# Side-chain swaps in an antibody Fv against a bacterial GIY-YIG domain-containing protein

Target sequence: MTCFVYVLGSAGKARYLTYVGWTLDVERRLAQHNNGSGARSTRGRNWILLHVEQYATRQEAMSREWHLKRDRAFRKSLVRRATAAANISAPHSGTDC

Starting Fv, with each chain numbered sequentially: VH: EVKLLESGPGLVQPSQTLSLTCTVSGFSSKNNDDSWVRQPPGKGLEWIAAINSTGFIFYNSALKSRLSINRDTSKSQVFLKMNSLQTEDTAIYFCTRNSMVLDEDYWGPGTMVTVSS VL: DIQMTQSPPSLSASLGDKVTITCQASQDIYIFLAWYQQKPGKAPRQLIRYASRLVLGTPSRFSGSGSGRDFSFSISNVASEDIASYYCLQDLVIQTFGAGTKLEIK

Co-folded model of the target and the binder:
Amino acid sequence: MTCFVYVLGSAGKARYLTYVGWTLDVERRLAQHNNGSGARSTRGRNWILLHVEQYATRQEAMSREWHLKRDRAFRKSLVRRATAAANISAPHSGTDC
Amino acid sequence: EVKLLESGPGLVQPSQTLSLTCTVSGFSSKNNDDSWVRQPPGKGLEWIAAINSTGFIFYNSALKSRLSINRDTSKSQVFLKMNSLQTEDTAIYFCTRNSMVLDEDYWGPGTMVTVSS
Amino acid sequence: DIQMTQSPPSLSASLGDKVTITCQASQDIYIFLAWYQQKPGKAPRQLIRYASRLVLGTPSRFSGSGSGRDFSFSISNVASEDIASYYCLQDLVIQTFGAGTKLEIK
Repeated sequence: MTCFVYVLGSAGKARYLTYVGWTLDVERRLAQHNNGSGARSTRGRNWILLHVEQYATRQEAMSREWHLKRDRAFRKSLVRRATAAANISAPHSGTDC
Repeated sequence: EVKLLESGPGLVQPSQTLSLTCTVSGFSSKNNDDSWVRQPPGKGLEWIAAINSTGFIFYNSALKSRLSINRDTSKSQVFLKMNSLQTEDTAIYFCTRNSMVLDEDYWGPGTMVTVSS
Repeated sequence: DIQMTQSPPSLSASLGDKVTITCQASQDIYIFLAWYQQKPGKAPRQLIRYASRLVLGTPSRFSGSGSGRDFSFSISNVASEDIASYYCLQDLVIQTFGAGTKLEIK
């Protein structure tokens, strides 16, 4: 069984927010956060995935989630990278074939 | 099982345009960073271009004026075009995918592109 | 662009040795540095990301450290299967590889 710890980011007018969680299914959990059925604190915002770590056990994932929630420097670094990426390039959509 | 496979012309002449396709199979999740990396024979790795999971595009600044990267998620394909080829563009070209949702890094076997008259 | 200065360009080691490779970034890249292994004729394989976090499946004799501009990568108890070239990669903004280090076993 593979468990995941993840960090989400959400840009806002006043500040950039992060959210830390763990799950068995990152893609489904991200969708839940973005449709308002995730967590109370994530409602009403658009979230992107900033970081994921995989673990073999729930115990390892829950322990890492606990530490990541308290590691502001790491989360700040993730936000800096996300912000830097947005400032350099614009989204590119469409098919080229 | 996830597989990436590059396809391209093999041999091209100087001044022509290189078109490469990376086809990804055995993979259905979203939130992927896709990149192209090249390696001239006997030399090191050189990152060329990327499309990240949110659709932002990045180019190696030395090559930027000659490059175009695109992605068709419905076909699970990533494309690279490089204009005005020169002999120094001879290299093995790799596509690579980082899956954020799986926390995994995937590489194709590479395709050799030789630019020669 | 961010330049990565990797040292040394080559290493020769005996089995069981500890070897260390360094990379220096031209500017602060925080923790956004990865280490790759490439065996002859093969595609590169990521061993470490975020300066020190081992990718799942990376043997524990591999380690990474550093932040900011100065990073190091070490192999303890070098084995014959470690014959490869090793590259650092910064991925803060626009990725840049170091020049690589070729490891040979005596």

Nothing here has been assayed, and all structures and effects on binding are a model's predictions.

## Heavy-chain F58W and light-chain Y50M

Versus the starting design, the first incumbent, the variant with heavy-chain F58W and light-chain Y50M is probably the weaker binder. Heavy-chain F58 lies against target A85, I88 and S89, whereas the larger tryptophan keeps only I88. Light-chain M50 packs on target H51 and F74 but lacks the tyrosine's hydrogen bonds to H51 and R81. The pose shifts, and either swap could be responsible. Both are dropped.

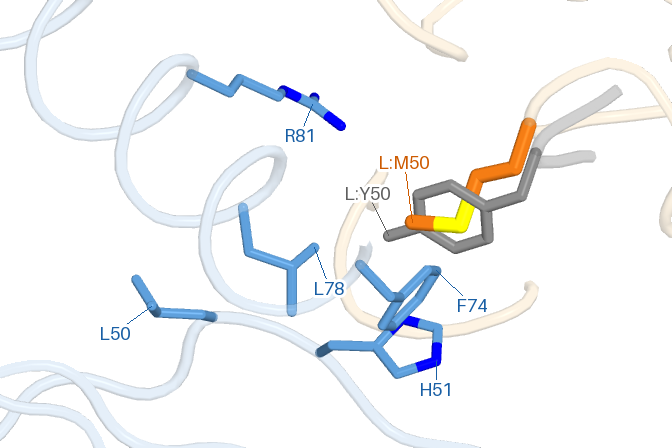
Light-chain Y50M near target H51, F74 and R81, with the old side chain gray, the new one orange and target residues blue. The close-ups each come from a single predicted structure, whose polar contacts are dashed; only those that persist from model to model count as bonds in the text.

## Heavy-chain T54N, F56L and V101L

The predicted effect of heavy-chain T54N, F56L and V101L on binding, judged against the incumbent, is an improvement. In CDR-H2, N54 reaches target I48 where threonine had no steady contact, and L56 keeps target A85 and S89 while releasing A86. In CDR-H3, the longer L101 extends its packing from target V26 to E27 and makes a backbone hydrogen bond to Q54, although heavy-chain D103 loses its hold on target V52 to Q54. The added reach may explain the gain, and all three swaps are carried forward.

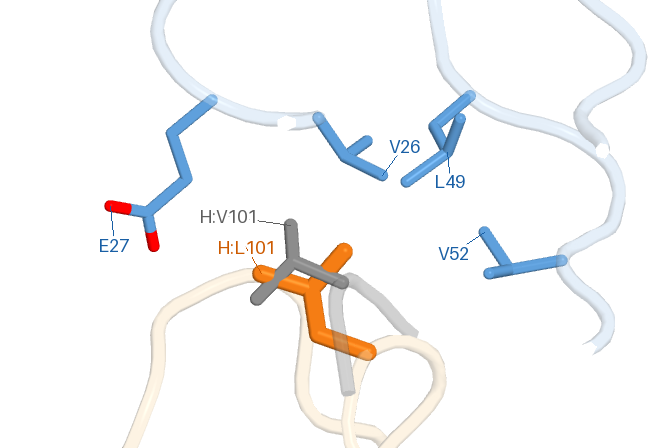
Heavy-chain V101L beside target V26, E27, L49 and V52.

## Heavy-chain M100I and light-chain R53K

The interface after heavy-chain M100I and light-chain R53K is plausibly less stable than the incumbent's. The flexible heavy-chain M100 runs along the target strand from L49 to V52, but the shorter, branched isoleucine touches only L49 and V52. Light-chain K53 keeps the positive charge yet loses arginine's salt bridge to target E53, suggesting that reach and geometry also matter. Neither swap is kept.

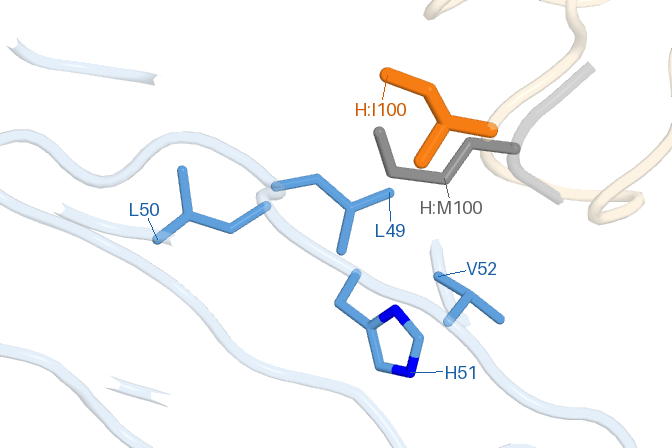
Heavy-chain M100I against target L49, L50, H51 and V52.

## Heavy-chain S29K with light-chain F32L and R53F

If heavy-chain S29K and light-chain F32L and R53F go ahead, the incumbent is expected to be much the better binder. The variant cannot be placed reliably, so only the old contacts offer clues. Heavy-chain S29 merely grazes target E27, but light-chain F32 covers target S77, L78 and R81, and light-chain R53 pairs with target E53. Removing both the ring and the charge may be too costly, and the incumbent stays.

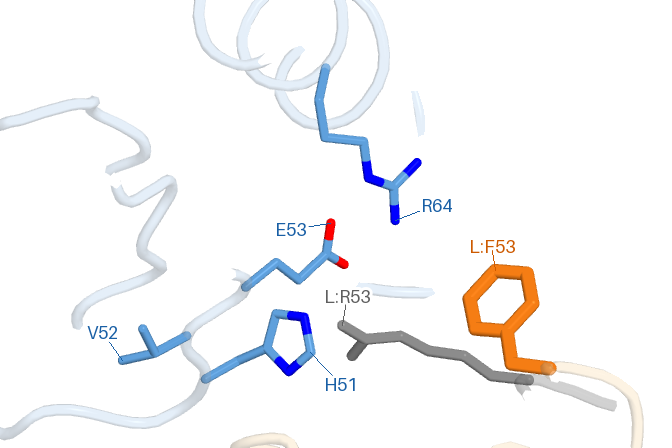
Light-chain R53F, with the variant laid onto the earlier pose, near target H51, E53 and R64.

## Heavy-chain G55A with light-chain R53V and D91R

If the binder takes on heavy-chain G55A and light-chain R53V and D91R, its engagement with the target will likely be severely impaired. No dependable pose emerges. Heavy-chain G55 has no steady contact to lose, but the light-chain swaps remove the salt bridges to target E53 and R81. Light-chain R91 could also repel target R81. The design is discarded.

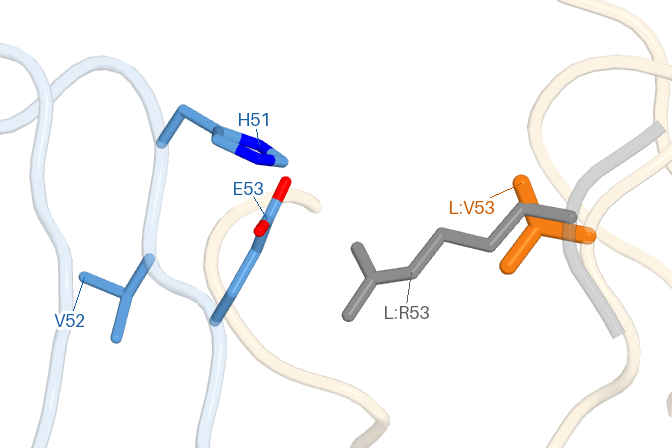
Light-chain R53V beside target H51, V52 and E53.

## Light-chain R53F and V93Y

Versus the incumbent, the light-chain R53F and V93Y variant is probably a far weaker binder. Light-chain F53 still rests on target E53 but cannot pair with its charge. Light-chain Y93 keeps target A84 and I88 and loses A85, perhaps because the ring fits this helix surface less snugly than valine. The swaps are dropped, as is every replacement of light-chain R53 so far.

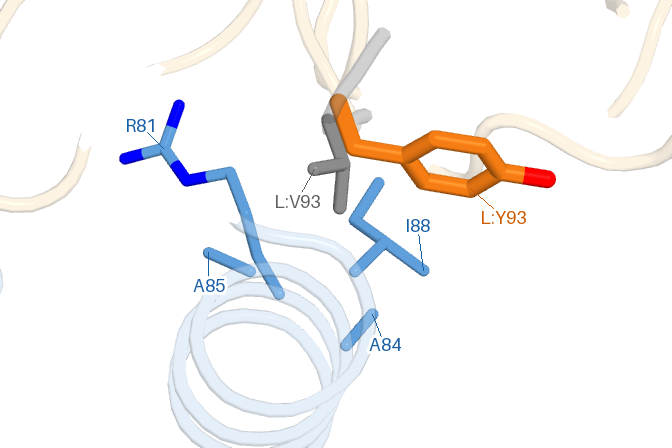
Light-chain V93Y against target A84, A85 and I88.

## Heavy-chain K30R with light-chain Y50F and V93R

The computed effect of heavy-chain K30R and light-chain Y50F and V93R on binding is a large reduction from the incumbent, and the pose is uncertain. In the incumbent, heavy-chain K30 contacts target E27, light-chain Y50 hydrogen-bonds to target H51, and light-chain V93 sits on target A84, A85 and I88. Losing the hydroxyl or putting a charge on that nonpolar patch could each hurt. None of the swaps is retained.

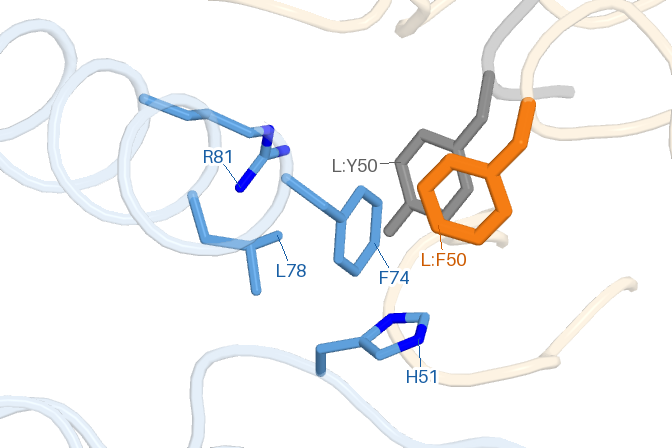
Light-chain Y50F near target H51, F74, L78 and R81.

## Light-chain F32W and L92Q

The interface after light-chain F32W and L92Q is plausibly much less stable than the incumbent's. Light-chain W32 adds target F74 to the phenylalanine's contacts, but light-chain Q92 only brushes target R81, on which leucine packed. Light-chain Y30 also leaves target R80, and light-chain Y50 loses its hydrogen bond to target H51. The larger ring may unsettle its neighbours, or the polar glutamine may pack poorly. Both swaps are dropped.

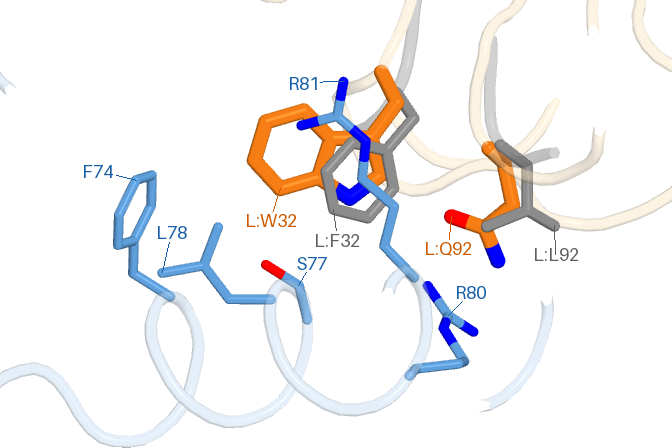
Light-chain F32W and L92Q along target F74, S77, L78, R80 and R81.

## Heavy-chain Y59R and light-chain F32Y

With heavy-chain Y59R and light-chain F32Y, the incumbent is predicted to remain by far the better binder. Light-chain Y32 keeps the phenylalanine's packing and adds hydrogen bonds to target S77 and the L78 backbone. However, heavy-chain R59 loses the tyrosine's contact with target A90, the pose shifts, and heavy-chain K30 lets go of target E27. The new bonds apparently do not compensate, and the incumbent stands.

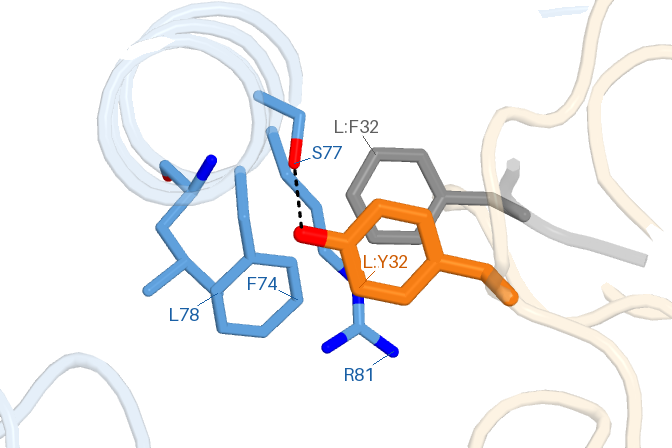
Light-chain F32Y beside target S77, L78 and R81.

## Heavy-chain F58L and L102E with light-chain L92F

If the binder takes on heavy-chain F58L and L102E and light-chain L92F, its engagement will likely be enhanced over the incumbent's. Heavy-chain L58 covers target A85, I88 and S89 with less bulk than phenylalanine. Light-chain F92 packs on target R80 as well as R81, and an aromatic ring generally suits arginine side chains. Heavy-chain E102 gives up a backbone hydrogen bond to target Q54, so it may simply be tolerated. The three swaps pass together into the new incumbent.

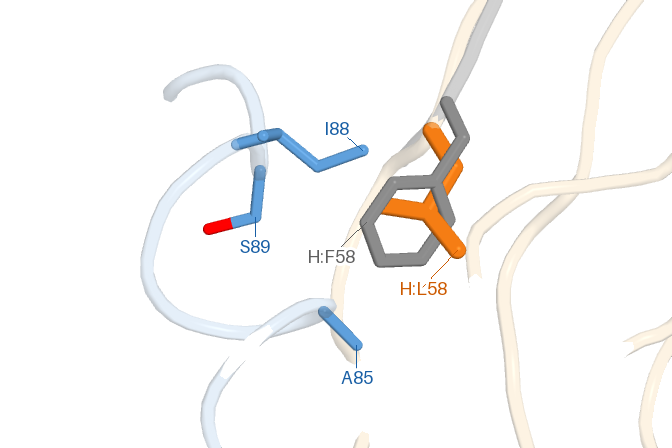
Heavy-chain F58L against target A85, I88 and S89.

## Heavy-chain N54D with light-chain F32Y and D91N

Versus the incumbent, the variant with heavy-chain N54D and light-chain F32Y and D91N is probably the weaker binder. It adopts a different pose, with heavy-chain D54 leaving target I48 for W66 and R70, and light-chain Y32 moving to target D71 and F74. The neutral light-chain N91 loses the salt bridge to target R81, which may have anchored the earlier arrangement. The swaps are not kept.

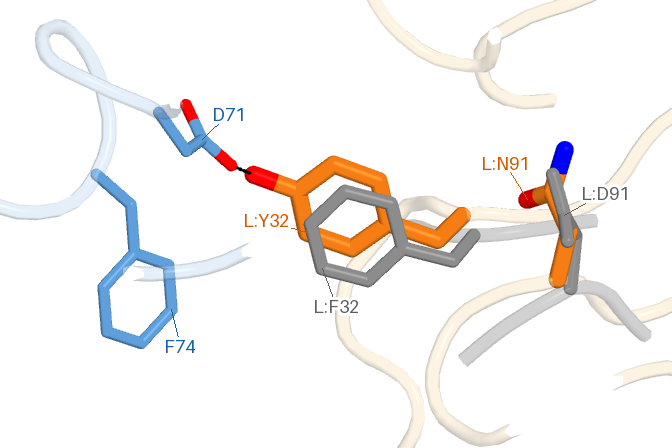
Light-chain F32Y and D91N near target D71 and F74, with the old binder laid onto the new pose.

## Heavy-chain I57K and light-chain F32Y

The modelled effect of heavy-chain I57K and light-chain F32Y on binding, judged against the incumbent, is roughly neutral. The pose nonetheless changes. Heavy-chain I57 packs on target A90 and H92 and forms a backbone hydrogen bond with A90, whereas the lysine only skims target Q59. Light-chain Y32 moves to target H67 and D71. These contacts do not explain the tie, and the incumbent is retained.

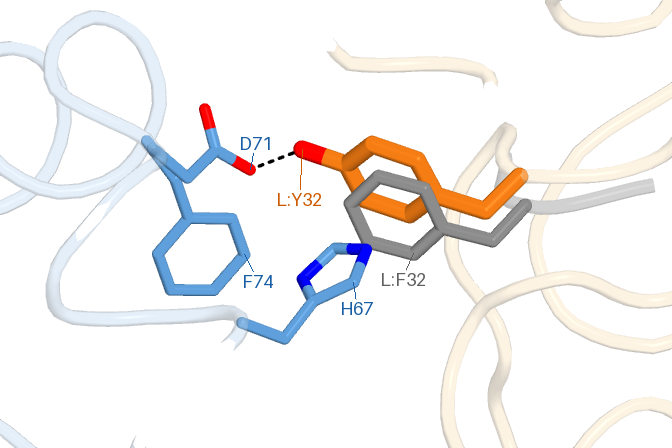
Light-chain F32Y near target H67, D71 and F74, with the old binder laid onto the new pose.

## Heavy-chain K30N and L56Y with light-chain F32W

The interface after heavy-chain K30N and L56Y and light-chain F32W is plausibly far less stable than the incumbent's, and no trustworthy pose is found. The swaps shorten the side chain facing target E27 and enlarge those facing target A85, A86 and S89 and target S77, L78 and R81. Crowding along the helix is one possible cause. The design is set aside.

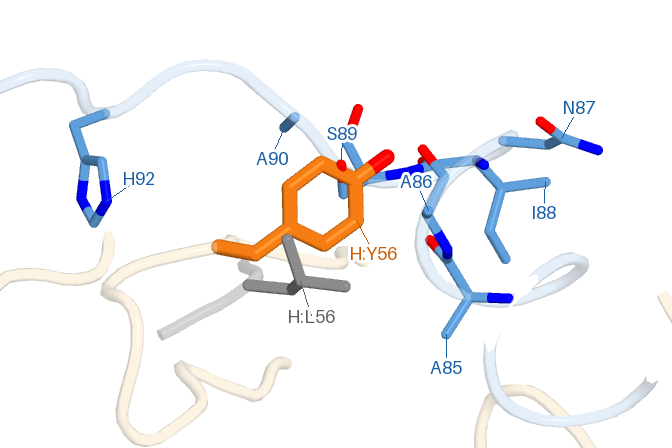
Heavy-chain L56Y, with the variant laid onto the earlier pose, near target A85, A86 and S89.

## Heavy-chain L56I and light-chain Y30G

If heavy-chain L56I and light-chain Y30G go ahead, the incumbent is expected to bind much better than the variant. Isoleucine branches closer to the backbone than leucine and hardly reaches target A85 and S89, while neighbouring heavy-chain I57 loses its backbone bond with target A90. Light-chain G30 forfeits the tyrosine's packing on target S77 and R80 and its hydrogen bond to R80. A new salt bridge from light-chain D28 to target R80 seems insufficient, and both swaps are dropped.

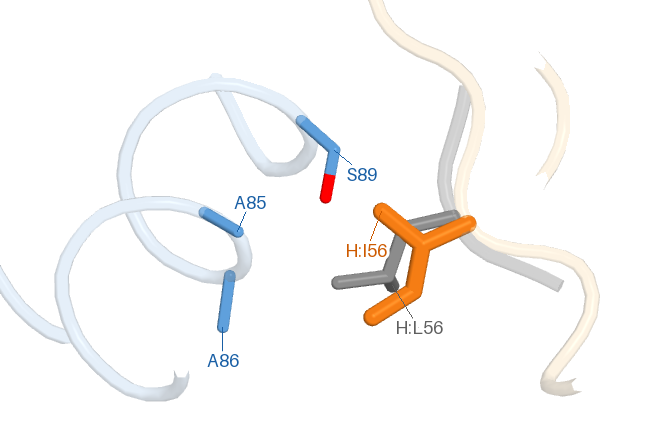
Heavy-chain L56I beside target A85, A86 and S89.

## Heavy-chain L56F and Y59K with light-chain Y50F

If the binder takes on heavy-chain L56F and Y59K and light-chain Y50F, its engagement will likely fall far below the incumbent's. The restored heavy-chain F56 misses target A85, and heavy-chain K59, like arginine earlier, loses target A90. Light-chain F50 still packs on target H51 but has no hydroxyl to bond with it. Any of these losses could contribute, and the incumbent is unchanged.

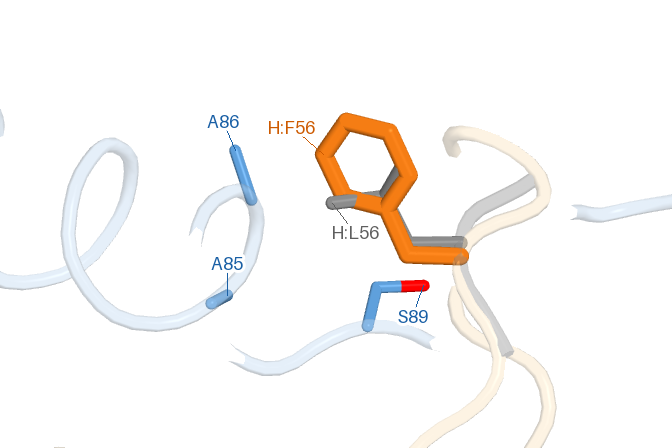
Heavy-chain L56F against target A85, A86 and S89.

## Heavy-chain L101I with light-chain Y30R and I94V

Versus the incumbent, the variant with heavy-chain L101I and light-chain Y30R and I94V is probably a much weaker binder. In a different pose, heavy-chain I101 trades target V26, E27, V52 and Q54 for H67 and R70, and light-chain V94 leaves target I88 for S63. Light-chain R30 pairs with target D71 but lies close to the like-charged R64. In the old pose it would face target R80, a repulsion that may encourage the move. The swaps are discarded.

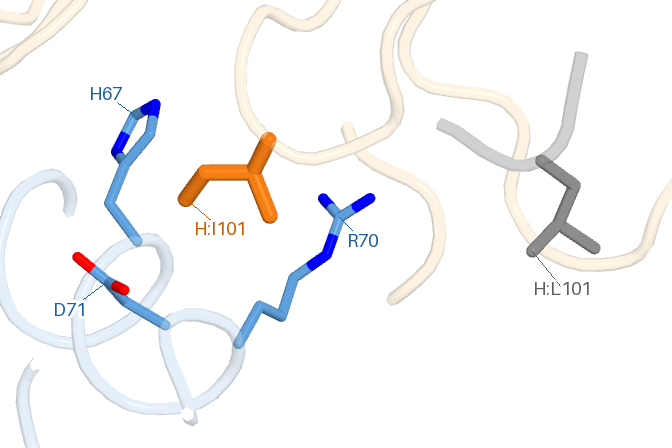
Heavy-chain L101I near target H67, R70 and D71, with the old binder laid onto the new pose.

## Heavy-chain D103N and light-chain I94L

The predicted effect of heavy-chain D103N and light-chain I94L on binding, judged against the incumbent, is an improvement. Heavy-chain N103, like the aspartate, only grazes the target strand around Q54, and light-chain L94 packs on target I88 as isoleucine did. These contacts explain little. Removing a negative charge near target E53 may help, since light-chain R53 shows a salt bridge to it again. Both swaps are kept.

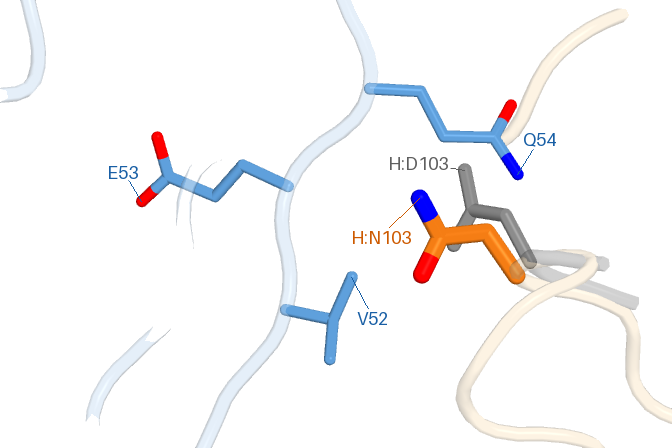
Heavy-chain D103N beside target V52, E53 and Q54.

## The resulting design and the target's preferences

The best design carries heavy-chain T54N, F56L, F58L, V101L, L102E and D103N with light-chain L92F and I94L. It is predicted to bind far better than the starting Fv, through a confidently modelled interface.

Its sequence is: VH: EVKLLESGPGLVQPSQTLSLTCTVSGFSSKNNDDSWVRQPPGKGLEWIAAINSNGLILYNSALKSRLSINRDTSKSQVFLKMNSLQTEDTAIYFCTRNSMLENEDYWGPGTMVTVSS VL: DIQMTQSPPSLSASLGDKVTITCQASQDIYIFLAWYQQKPGKAPRQLIRYASRLVLGTPSRFSGSGSGRDFSFSISNVASEDIASYYCLQDFVLQTFGAGTKLEIK

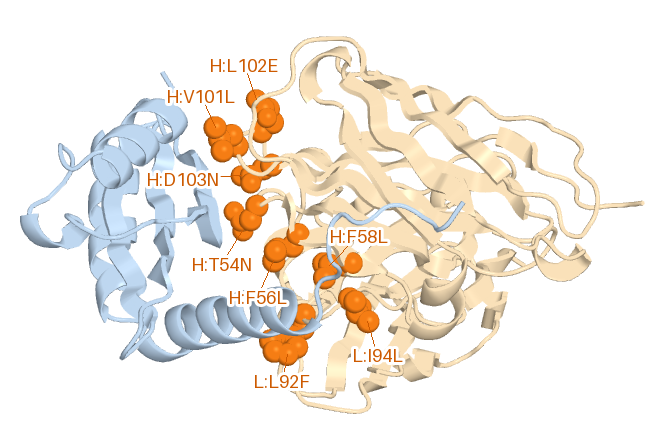
The whole final complex, with the target pale blue, the binder pale orange and side chains that differ from the start as orange spheres.

Because the swaps come in groups, each single-position preference is an inference. Along the target helix at S77 to R81, the predictions favor aromatic rings at light-chain Y30, F32 and F92, with the acidic light-chain D91 paired to target R81. From target A84 to S89 they favor moderate aliphatic side chains: leucine at heavy-chain 56 and 58, and light-chain V93 and L94. Heavy-chain I57 and Y59 hold the following target loop at A90.

On the target strand, the predictions favor a long, flexible heavy-chain M100 over L49 to V52, the hydroxyl of light-chain Y50 at H51, arginine at light-chain 53 opposite E53, and a neutral heavy-chain N103 nearby. Heavy-chain K30 and L101 cover the target's V26 and E27 region.

The predictions argue against breaking either salt bridge, removing the light-chain Y50 hydroxyl, and placing positive charge at heavy-chain 59 or light-chain 30. They also disfavor larger side chains at heavy-chain 56 and 58 or light-chain 93, and isoleucine at heavy-chain 56, 100 or 101. At light-chain 32 they give no reason to leave phenylalanine, since tyrosine at best ties, and does so in a different pose.